The target is Protein yippee-like from Trypanozoon, possibly a single domain of it: MVQRIRVLHCGVDSYGCGHCGAYFCDKSDVISRNFNGKFGKAYLVSRCFNFYFGPAEEKELMTGKHIVRDAFCSNCDSYFGWTYDFAYEDKERYKVSRFVVERQLLQAIAAGPAAGS

The starting antibody Fv (H: heavy, L: light, each numbered sequentially; target residues have no prefix): VH: EVQLQQSGAELVKPGASVKLSCTASGFTSSILSIHWVKQRPEKGLEWIGRIRRRDGDTKYDPKFQDKATITADTSSNTAYLQLSSLTSEDTAVYYCAGLDKFSLAYWGQGTTLTVSS VL: DIQMTQSPASLSASVGETVTITCRASGNIGYYFAWYQQKQGKSPQLLVYNVNNLADGVPSRFSGSGSGTQYSLKINSLQPEDFGSYYCQHLYNGYYTFGGGTKLEIK

Predicted complex (target, then binder):
Amino acid sequence: MVQRIRVLHCGVDSYGCGHCGAYFCDKSDVISRNFNGKFGKAYLVSRCFNFYFGPAEEKELMTGKHIVRDAFCSNCDSYFGWTYDFAYEDKERYKVSRFVVERQLLQAIAAGPAAGS
Amino acid sequence: EVQLQQSGAELVKPGASVKLSCTASGFTSSILSIHWVKQRPEKGLEWIGRIRRRDGDTKYDPKFQDKATITADTSSNTAYLQLSSLTSEDTAVYYCAGLDKFSLAYWGQGTTLTVSS
Amino acid sequence: DIQMTQSPASLSASVGETVTITCRASGNIGYYFAWYQQKQGKSPQLLVYNVNNLADGVPSRFSGSGSGTQYSLKINSLQPEDFGSYYCQHLYNGYYTFGGGTKLEIK
């Protein structure tokens, strides 16, 4: 028996899975909004939760050759972005161990007052 | 090169349980999850559920939540489908399939289950 | 859960004709959308993944298309070996739901 550990979030504005709402990252984790994915605008974020990786693939990107892995929601299996395992160009190495999340595949989750008082 | 080999045909009585198996061989690192699919002639393909290889997480179509239990033995690359409280509605061919990241790319040969008094 | 409506349920066509099979989903579909072919007495086989990518070995007369809630499989210049059943499948909220199927019979 294996139990899935879910990282729960509260108290800050965040992004989660567009399909199921699982927490992925805080809005403050966004490093750059100047990325592009398969579905348009994408964000580079410093950390992500509630995901798993697909196989490592070597890809020739516009910024040079990289080793990447697609990222999937651990709750609902939906693709939402990728991570960089390696960048062959030195100037691109700031991306390694970070995530690109595709904005169209996310939903914003407001911290909001939980209000339910 | 990935091959999924399923256990042989089963003839069982109503009210019994059965456990079907699906063993993967070849380049199995590309398989993210093993899926079980039911097929009766009049209903086509019905997704039963899946087990994720990395963490054993399971998900089921609600119709099968109380009928099916999917488990796996990672040491033998084998997934199992247990069906309980069998009725004539469970008479079908059962397939296992291996998900690569974007498709059920690998299919077993199917196991015929006949539930008959 | 999300419903899939596949149409038509059955279809007869002549060799050389072009046919289209359609699936509609009740909600927006992410990246995962696949088509499978099943010949009588055989296991299903992948035809198309991620909406419009042909699996290895699939003839170019097959093509997939769609976005949002509606997706199609087109078979140009139908051949005798194309008869059988066709199923769409999508991933929504963790469920890998199949369409109801289309039985294609060649005249």
């Amino acid at each position: 028996m294996v139990q899935r550990i879910r990282v729960l979030h509260c108290g800050v504005d965040s992004y989660g899975c567009g399909h199921c709402g699982a927490y992925f990252c805080d809005k403050s984790d966004v490093i750059s909004r100047n990325f592009n994915g398969k579905f348009g605008k994408a964000y580079l974020v410093s950390r992500c939760f509630n995901f798993y990786f697909g196989p490592a693939e070597e890809k020739e990107l516009m910024t040079g050759k990289h080793i990447v892995r697609d990222a999937f929601c651990s709750n609902c299996d939906s693709y939402f972005g990728w991570t960089y395992d390696f960048a062959y160009e030195d100037k691109e190495r700031y991306k390694v161990s970070r995530f690109v999340v595709e904005r169209q595949l996310l939903q914003a989750i407001a911290a909001g007052p939980a209000a339910g008082s | 090169e990935v091959q999924l080999q399923q256990s042989g045909a089963e003839l069982v009585k109503p009210g019994a349980s059965v456990k079907l198996s699906c063993t993967a061989s070849g380049f199995t690192s590309s398989i993210l999850s093993i899926h079980w699919v039911k097929q009766r002639p009049e209903k086509g393909l019905e997704w039963i559920g899946r087990i994720r290889r990395r963490d054993g997480d399971t998900k089921y179509d609600p119709k099968f939540q109380d009928k099916a239990t999917i488990t796996a033995d990672t040491s033998s690359n084998t997934a199992y489908l247990q069906l309980s409280s069998l009725t004539s509605e469970d008479t079908a061919v059962y397939y296992c399939a291996g998900l690569d990241k974007f498709s059920l790319a690998y299919w077993g040969q199917g196991t015929t289950l006949t539930v008959s008094s | 859960d999300i419903q899939m409506t596949q149409s038509p349920a059955s279809l007869s066509a002549s060799v050389g004709e072009t046919v289209t099979i359609t699936c509609r989903a009740s909600g927006n579909i992410g990246y995962y959308f696949a088509w499978y072919q099943q010949k009588q007495g055989k296991s299903p086989q992948l035809l198309v993944y991620n909406v419009n990518n042909l699996a290895d070995g699939v003839p170019s007369r097959f093509s997939g298309s769609g976005s949002g809630t509606q997706y199609s499989l087109k078979i140009n210049s139908l051949q005798p070996e194309d008869f059988g059943s066709y199923y769409c499948q999508h991933l929504y909220n963790g469920y890998y739901t199949f369409g109801g199927g289309t039985k294609l019979e060649i005249k």

All structures and binding effects described here come from computation and have not been measured in a laboratory.

The first mutant combines H:D55N, H:F102L and L:Y31H. In the starting design, H:D55 grazes V2 and R4, H:F102 lies against D70, F72 and Y79, and L:Y31 rests on K38, F39 and Y79. Predicted binding is greatly reduced. The model cannot place this mutant reliably, so its contacts are unknown. Changing two aromatic side chains around Y79 at once may remove too much support.

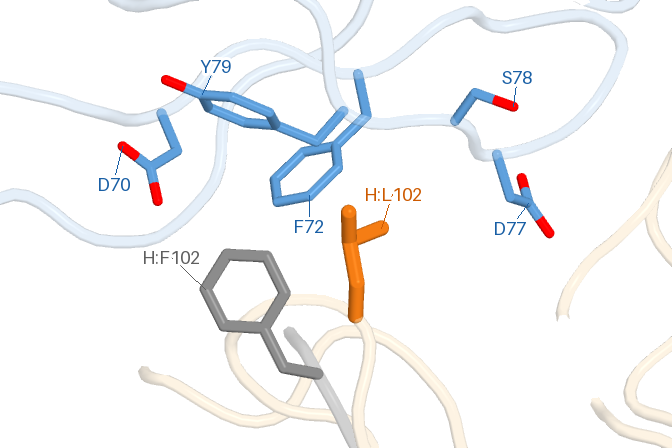
H:F102L near D70, F72 and Y79, with the old side chain gray, the new one orange and target residues blue. Throughout, dashed lines are the polar contacts of just the one model drawn; only those that persist from model to model count as bonds in the text.

Next come H:R50P, H:R54Y and L:Y31W. H:R50 forms a salt bridge with D77, H:R54 leans on Y52, and L:Y31 meets K38, F39 and Y79. Computed binding falls sharply. The new tyrosine keeps Y52, but the antibody shifts, the tryptophan lands on L105, and H:K101 loses its salt bridges to E57 and D70. Proline cannot pair with D77 and may also distort the backbone.

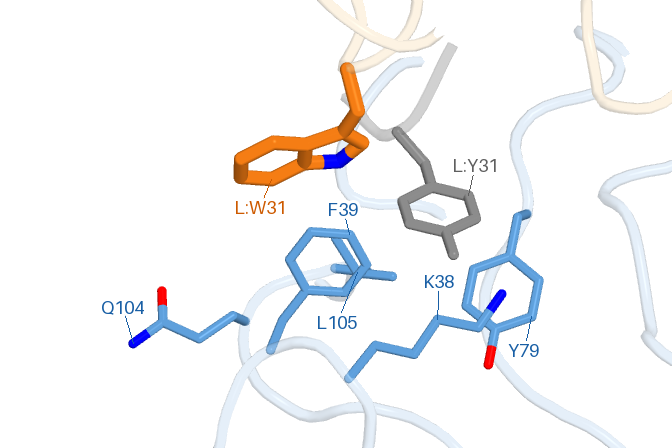
L:Y31W with K38, F39, Y79 and L105.

H:R54V alone replaces the CDR-H2 arginine lying against Y52. Predicted affinity is higher, and this mutant becomes the parent sequence. Valine still touches Y52, so that contact needs no charge. Removing a positive charge from a loop near the target's R4 may be what helps. Elsewhere, L:Y92 reaches H19 while H:F102 leaves F72 and Y79.

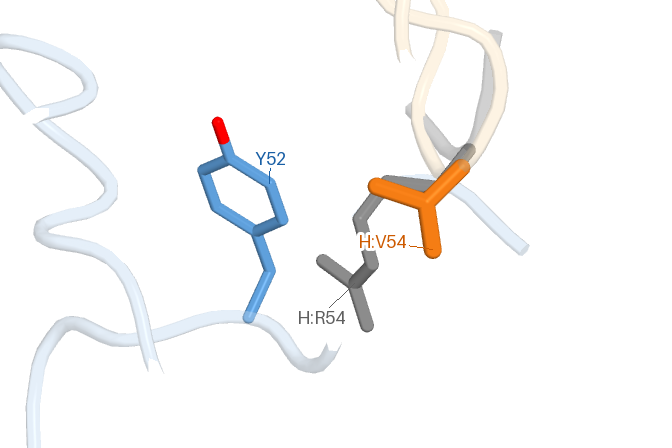
H:R54V beside Y52.

L:I29D, L:Y31P and L:L91G replace side chains that touch H19, F39 and D77, respectively. Predicted binding is reduced. The aspartate only skims H19, proline and glycine make no lasting contact, and the antibody moves, bringing H:K101 close to the like-charged K38. The loss of light-chain packing is a plausible cause.

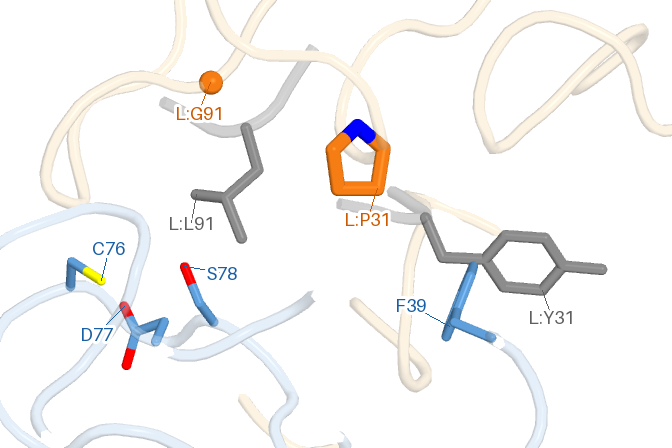
L:Y31P and L:L91G with F39, C76 and D77.

Another mutant carries H:K59F, L:N93Y and L:G94I. H:K59 hydrogen-bonds to the N75 backbone, and the backbones of L:N93 and L:G94 bond to H19 and the C76 backbone, respectively. By the model, it is much less likely to bind. The H19 bond survives, but the other two disappear as the antibody shifts. Phenylalanine cannot donate lysine's hydrogen bond, and isoleucine, though it touches C76, may disturb a backbone shape that glycine allows.

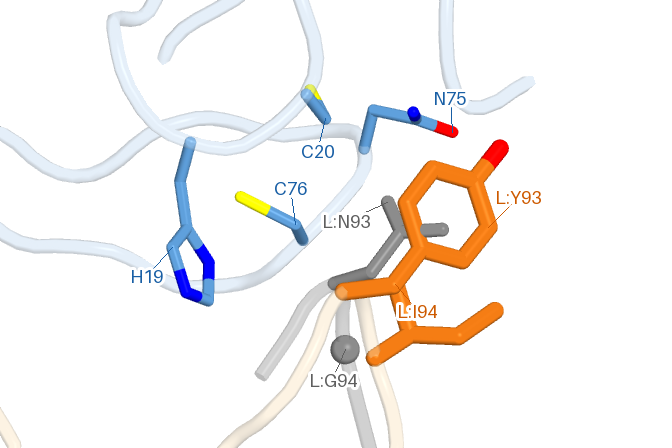
L:N93Y and L:G94I facing H19, N75 and C76.

L:Y31F, L:L91G and L:N93S alter the residues that meet F39, D77 and H19, in that order. The combination is predicted to be very harmful. Both new CDR-L3 residues bond to H19 through their backbones, but the phenylalanine moves to L105, and the repositioned heavy chain loses packing at S74 and the E57 salt bridge. Glycine may leave the loop too flexible beside D77.

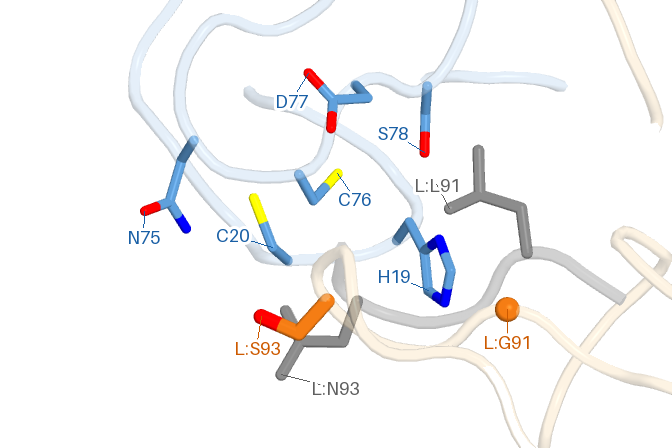
L:N93S and L:L91G with H19, C76 and D77.

H:R52N is tried with L:I29T and L:Y92T. H:R52 touches Y52 and S74, hydrogen-bonds to the S74 backbone and pairs with D77, while both light-chain residues contact H19. Predicted affinity is far lower. Asparagine only brushes R4 and Y52, and the threonines all but abandon H19. Losing arginine's reach and charge is probably costly, although it is not tested separately.

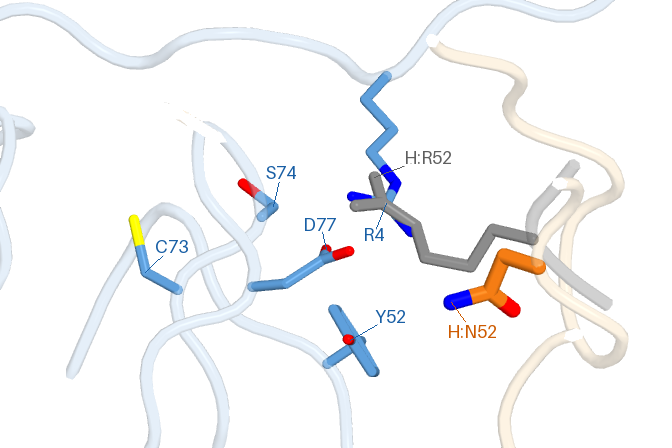
H:R52N among R4, Y52, S74 and D77.

H:S33N, H:L99K and L:N53D change three residues with no consistent target contact. Computed binding goes up, and the parent sequence takes on all three. H:K99 hydrogen-bonds to the D77 backbone, L:D53 forms a salt bridge with K38, and H:N33 lightly meets Y52 and D77. The antibody resettles, with H:K101 against D70 and Y79 and away from E57. The added polar pairings could explain the gain, but their shares are unknown.

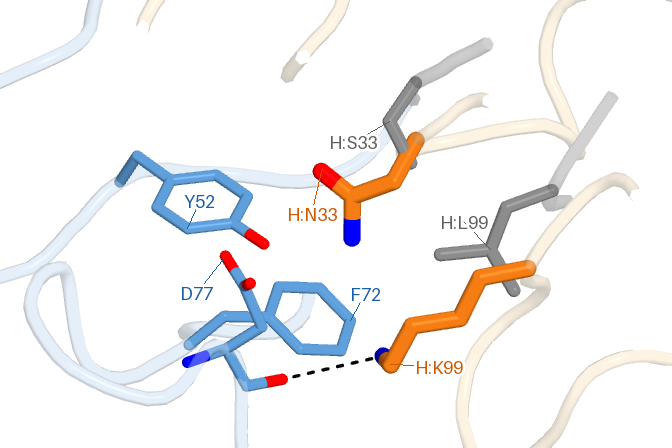
H:L99K and H:S33N with Y52, F72 and D77.

The next changes are L:Y31T, L:Y32V and L:N93S. L:Y31 now contacts Q104 and L105, L:Y32 touches S78 and bonds to the Y79 backbone, and L:N93 bonds to H19 and N75. Predicted binding is essentially unchanged, and the parent sequence stays. Threonine and valine both make backbone hydrogen bonds to H19, which serine only grazes. These may offset the lost tyrosine contacts.

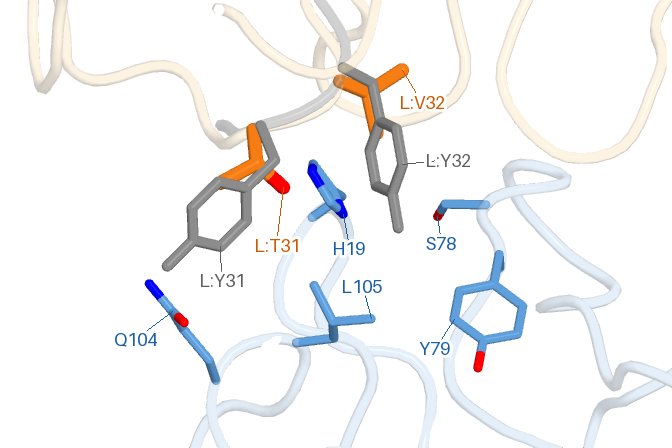
L:Y32V and L:Y31T with H19, S78, Y79 and Q104.

H:F102L is paired with L:Y31W and L:N50S. H:F102 sits against K38, F39 and Y79, L:Y31 touches L105 and hydrogen-bonds to Q104, and L:N50 skims K38 and F39. Computed binding goes down. Leucine keeps the same neighbors, tryptophan meets F39 and L105, and serine grazes F39. Leucine may fit this aromatic patch less well than a ring, but the contacts do not settle the cause.

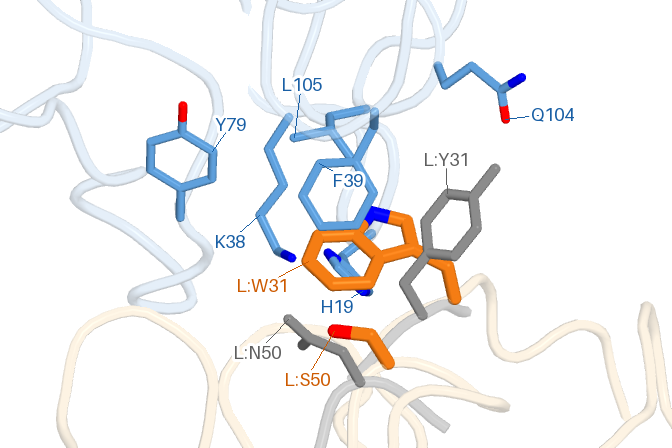
L:Y31W and L:N50S near K38, F39, Q104 and L105.

H:V54Y, H:K99M and L:L91W replace residues that engage V2 and Y52, the D77 backbone, and H19, respectively. Predicted binding is strongly reduced. Tyrosine keeps only Y52, methionine loses touch with the target, and tryptophan spreads over H19, D77 and S78. The missing lysine hydrogen bond and crowding near D77 are both possible reasons.

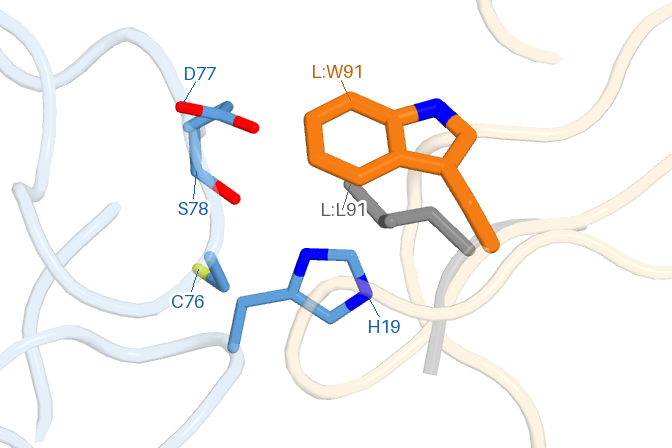
L:L91W with H19, D77 and S78.

The following mutant has H:D55Y, L:Y32I and L:Y92K. H:D55 touches V2 and holds R4 through a salt bridge and a backbone hydrogen bond, L:Y32 engages S78 and Y79, and L:Y92 bonds to H19 through its backbone. The model rates it less likely to bind. Tyrosine turns to F51 and Y52, isoleucine meets H19 and S78, and lysine scarcely reaches H19. R4 loses an acidic partner and lies near H:R52, which suggests repulsion.

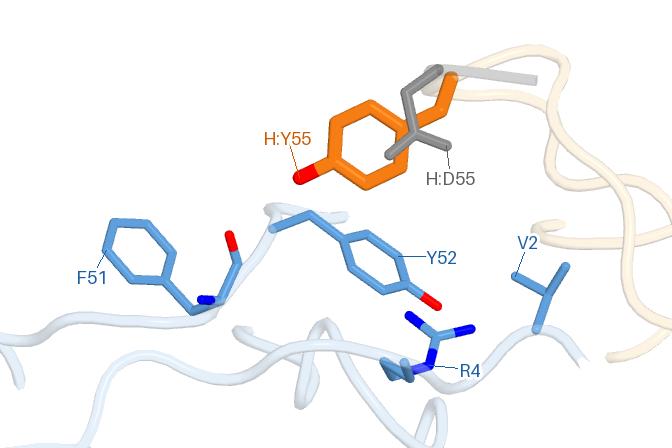
H:D55Y with V2, R4, F51 and Y52.

H:R50N, L:Y31A and L:L91I change the residues that pair with D77, contact Q104 and L105, and hold H19, respectively. Predicted affinity is lower. Asparagine and isoleucine make only glancing contacts, and alanine makes no stable one. New interactions elsewhere, including a salt bridge from H:D57 to R4, apparently do not make up for losses that include a salt bridge to D77.

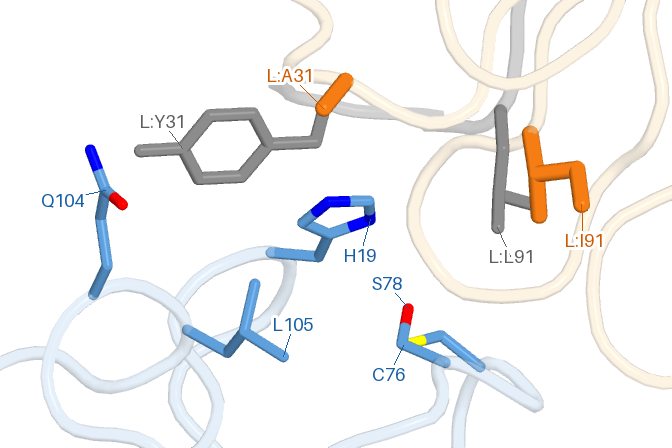
L:L91I and L:Y31A with H19, C76, Q104 and L105.

L:Y31I, L:L91D and L:N93V come next. L:Y31 contacts Q104 and L105, while L:L91 and L:N93 both bond to H19 through their backbones, and L:N93 also bonds to N75. Predicted binding is improved, making this the new parent sequence. Isoleucine rests on F39, valine lies against H19 and C20, and both backbone bonds to H19 persist. Nonpolar contact with F39 or an acid beside the histidine may help, but no change is isolated.

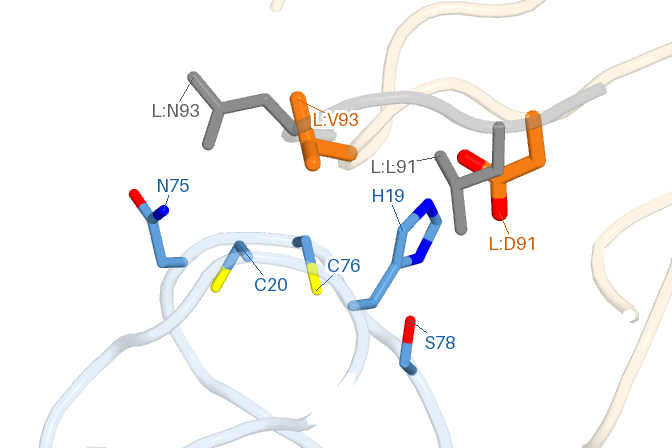
L:N93V and L:L91D with H19, C20 and N75.

H:K99R, H:F102Y and L:V93N alter the lysine bonded to the D77 backbone, the ring against K38, F39 and Y79, and the valine on H19 and C20. Together they are predicted to be harmless but no better, so none is kept. Arginine preserves the hydrogen bond, tyrosine keeps the same neighbors, and asparagine retains C20 and the backbone bond to H19. Similar chemistry seems sufficient at the two heavy-chain positions.

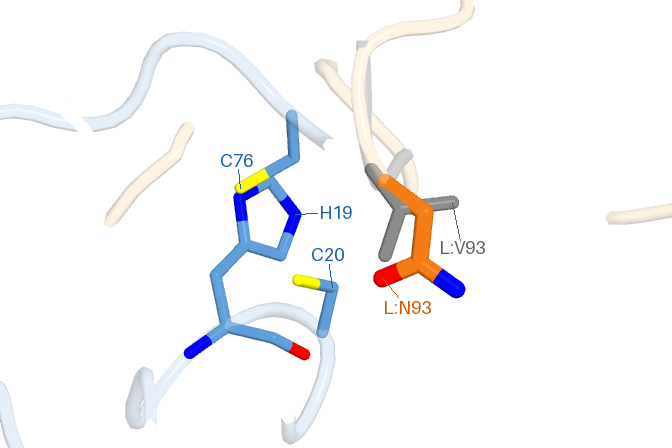
L:V93N beside H19, C20 and C76.

H:F102Y and L:V93N are also tried with H:V54Y, replacing the valine on V2 and Y52 as well as the residues at the F39 patch and H19. Computed binding stays about level, and the parent sequence is retained. H:Y54 keeps Y52 but not V2, and the other two behave as before. This suggests that H:54 accepts uncharged side chains of different sizes, and that L:93 does not require valine.

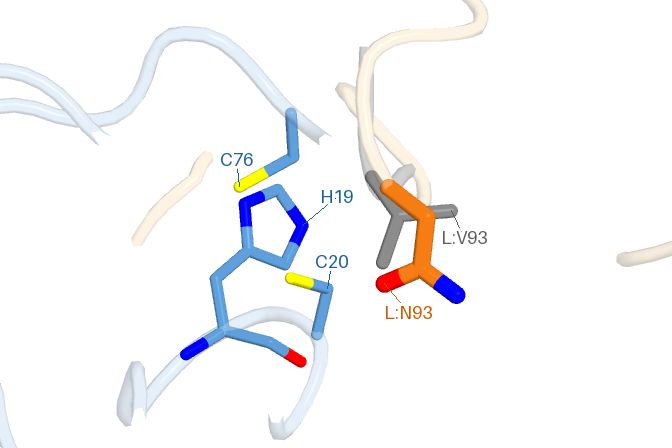
L:V93N with H19, C20 and C76.

H:N33Y alone changes a CDR-H1 residue that lightly touches Y52 and D77. It is predicted to be very harmful. Tyrosine contacts both and hydrogen-bonds to Y52, but H:R52 loses its packing against S74, H:V54 leaves V2, and H:R50 ends up near the like-charged R4. The ring probably displaces its neighbors, costing more than its own contacts provide.

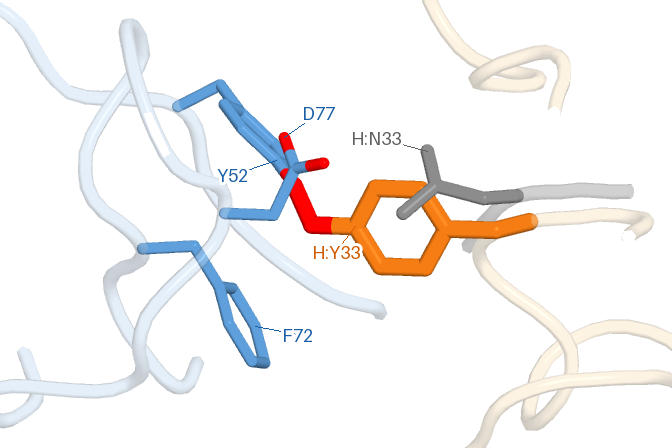
H:N33Y with Y52, F72 and D77.

The best design overall carries H:S33N, H:R54V, H:L99K, L:Y31I, L:N53D, L:L91D and L:N93V. Its predicted binding is much stronger than that of the start, and its interface is modelled with confidence.

Its sequence is: VH: EVQLQQSGAELVKPGASVKLSCTASGFTSSILNIHWVKQRPEKGLEWIGRIRRVDGDTKYDPKFQDKATITADTSSNTAYLQLSSLTSEDTAVYYCAGKDKFSLAYWGQGTTLTVSS VL: DIQMTQSPASLSASVGETVTITCRASGNIGIYFAWYQQKQGKSPQLLVYNVNDLADGVPSRFSGSGSGTQYSLKINSLQPEDFGSYYCQHDYVGYYTFGGGTKLEIK

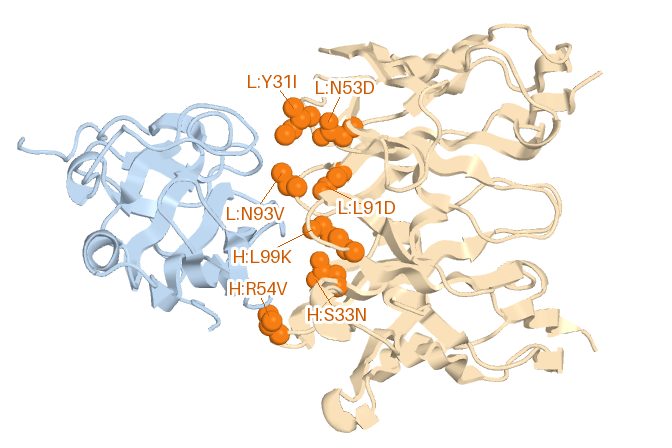
The whole final complex, with the target pale blue, the binder pale orange and side chains that differ from the start as orange spheres.

The predictions favor a binder that surrounds the target's S74–D77 loop with positive, hydrogen-bonding side chains. H:R50 and H:R52 pair with D77, H:K59 bonds to the N75 backbone, and lysine or arginine at H:99 bonds to the D77 backbone. Every mutant that removes one of these charges has lower predicted binding, though always alongside other changes. Nearby, H:L32 covers F72 and H:K101 pairs with D70.

Around Y52 and R4, the model prefers an uncharged residue at H:54, a modest side chain at H:33 and, less certainly, aspartate at H:55. The K38, F39 and Y79 patch suits phenylalanine or tyrosine at H:102, with L:I31 against F39 and L:D53 opposite K38. H19 is held by the backbone at L:91 and L:93, with aspartate at the first and valine or asparagine at the second.

The clearest things to avoid are tyrosine at H:33 and arginine at H:54, both tested singly. Combined changes also argue against stripping positive charge from around D77, glycine at L:91, leucine at H:102 and replacing L:G94 with a branched residue.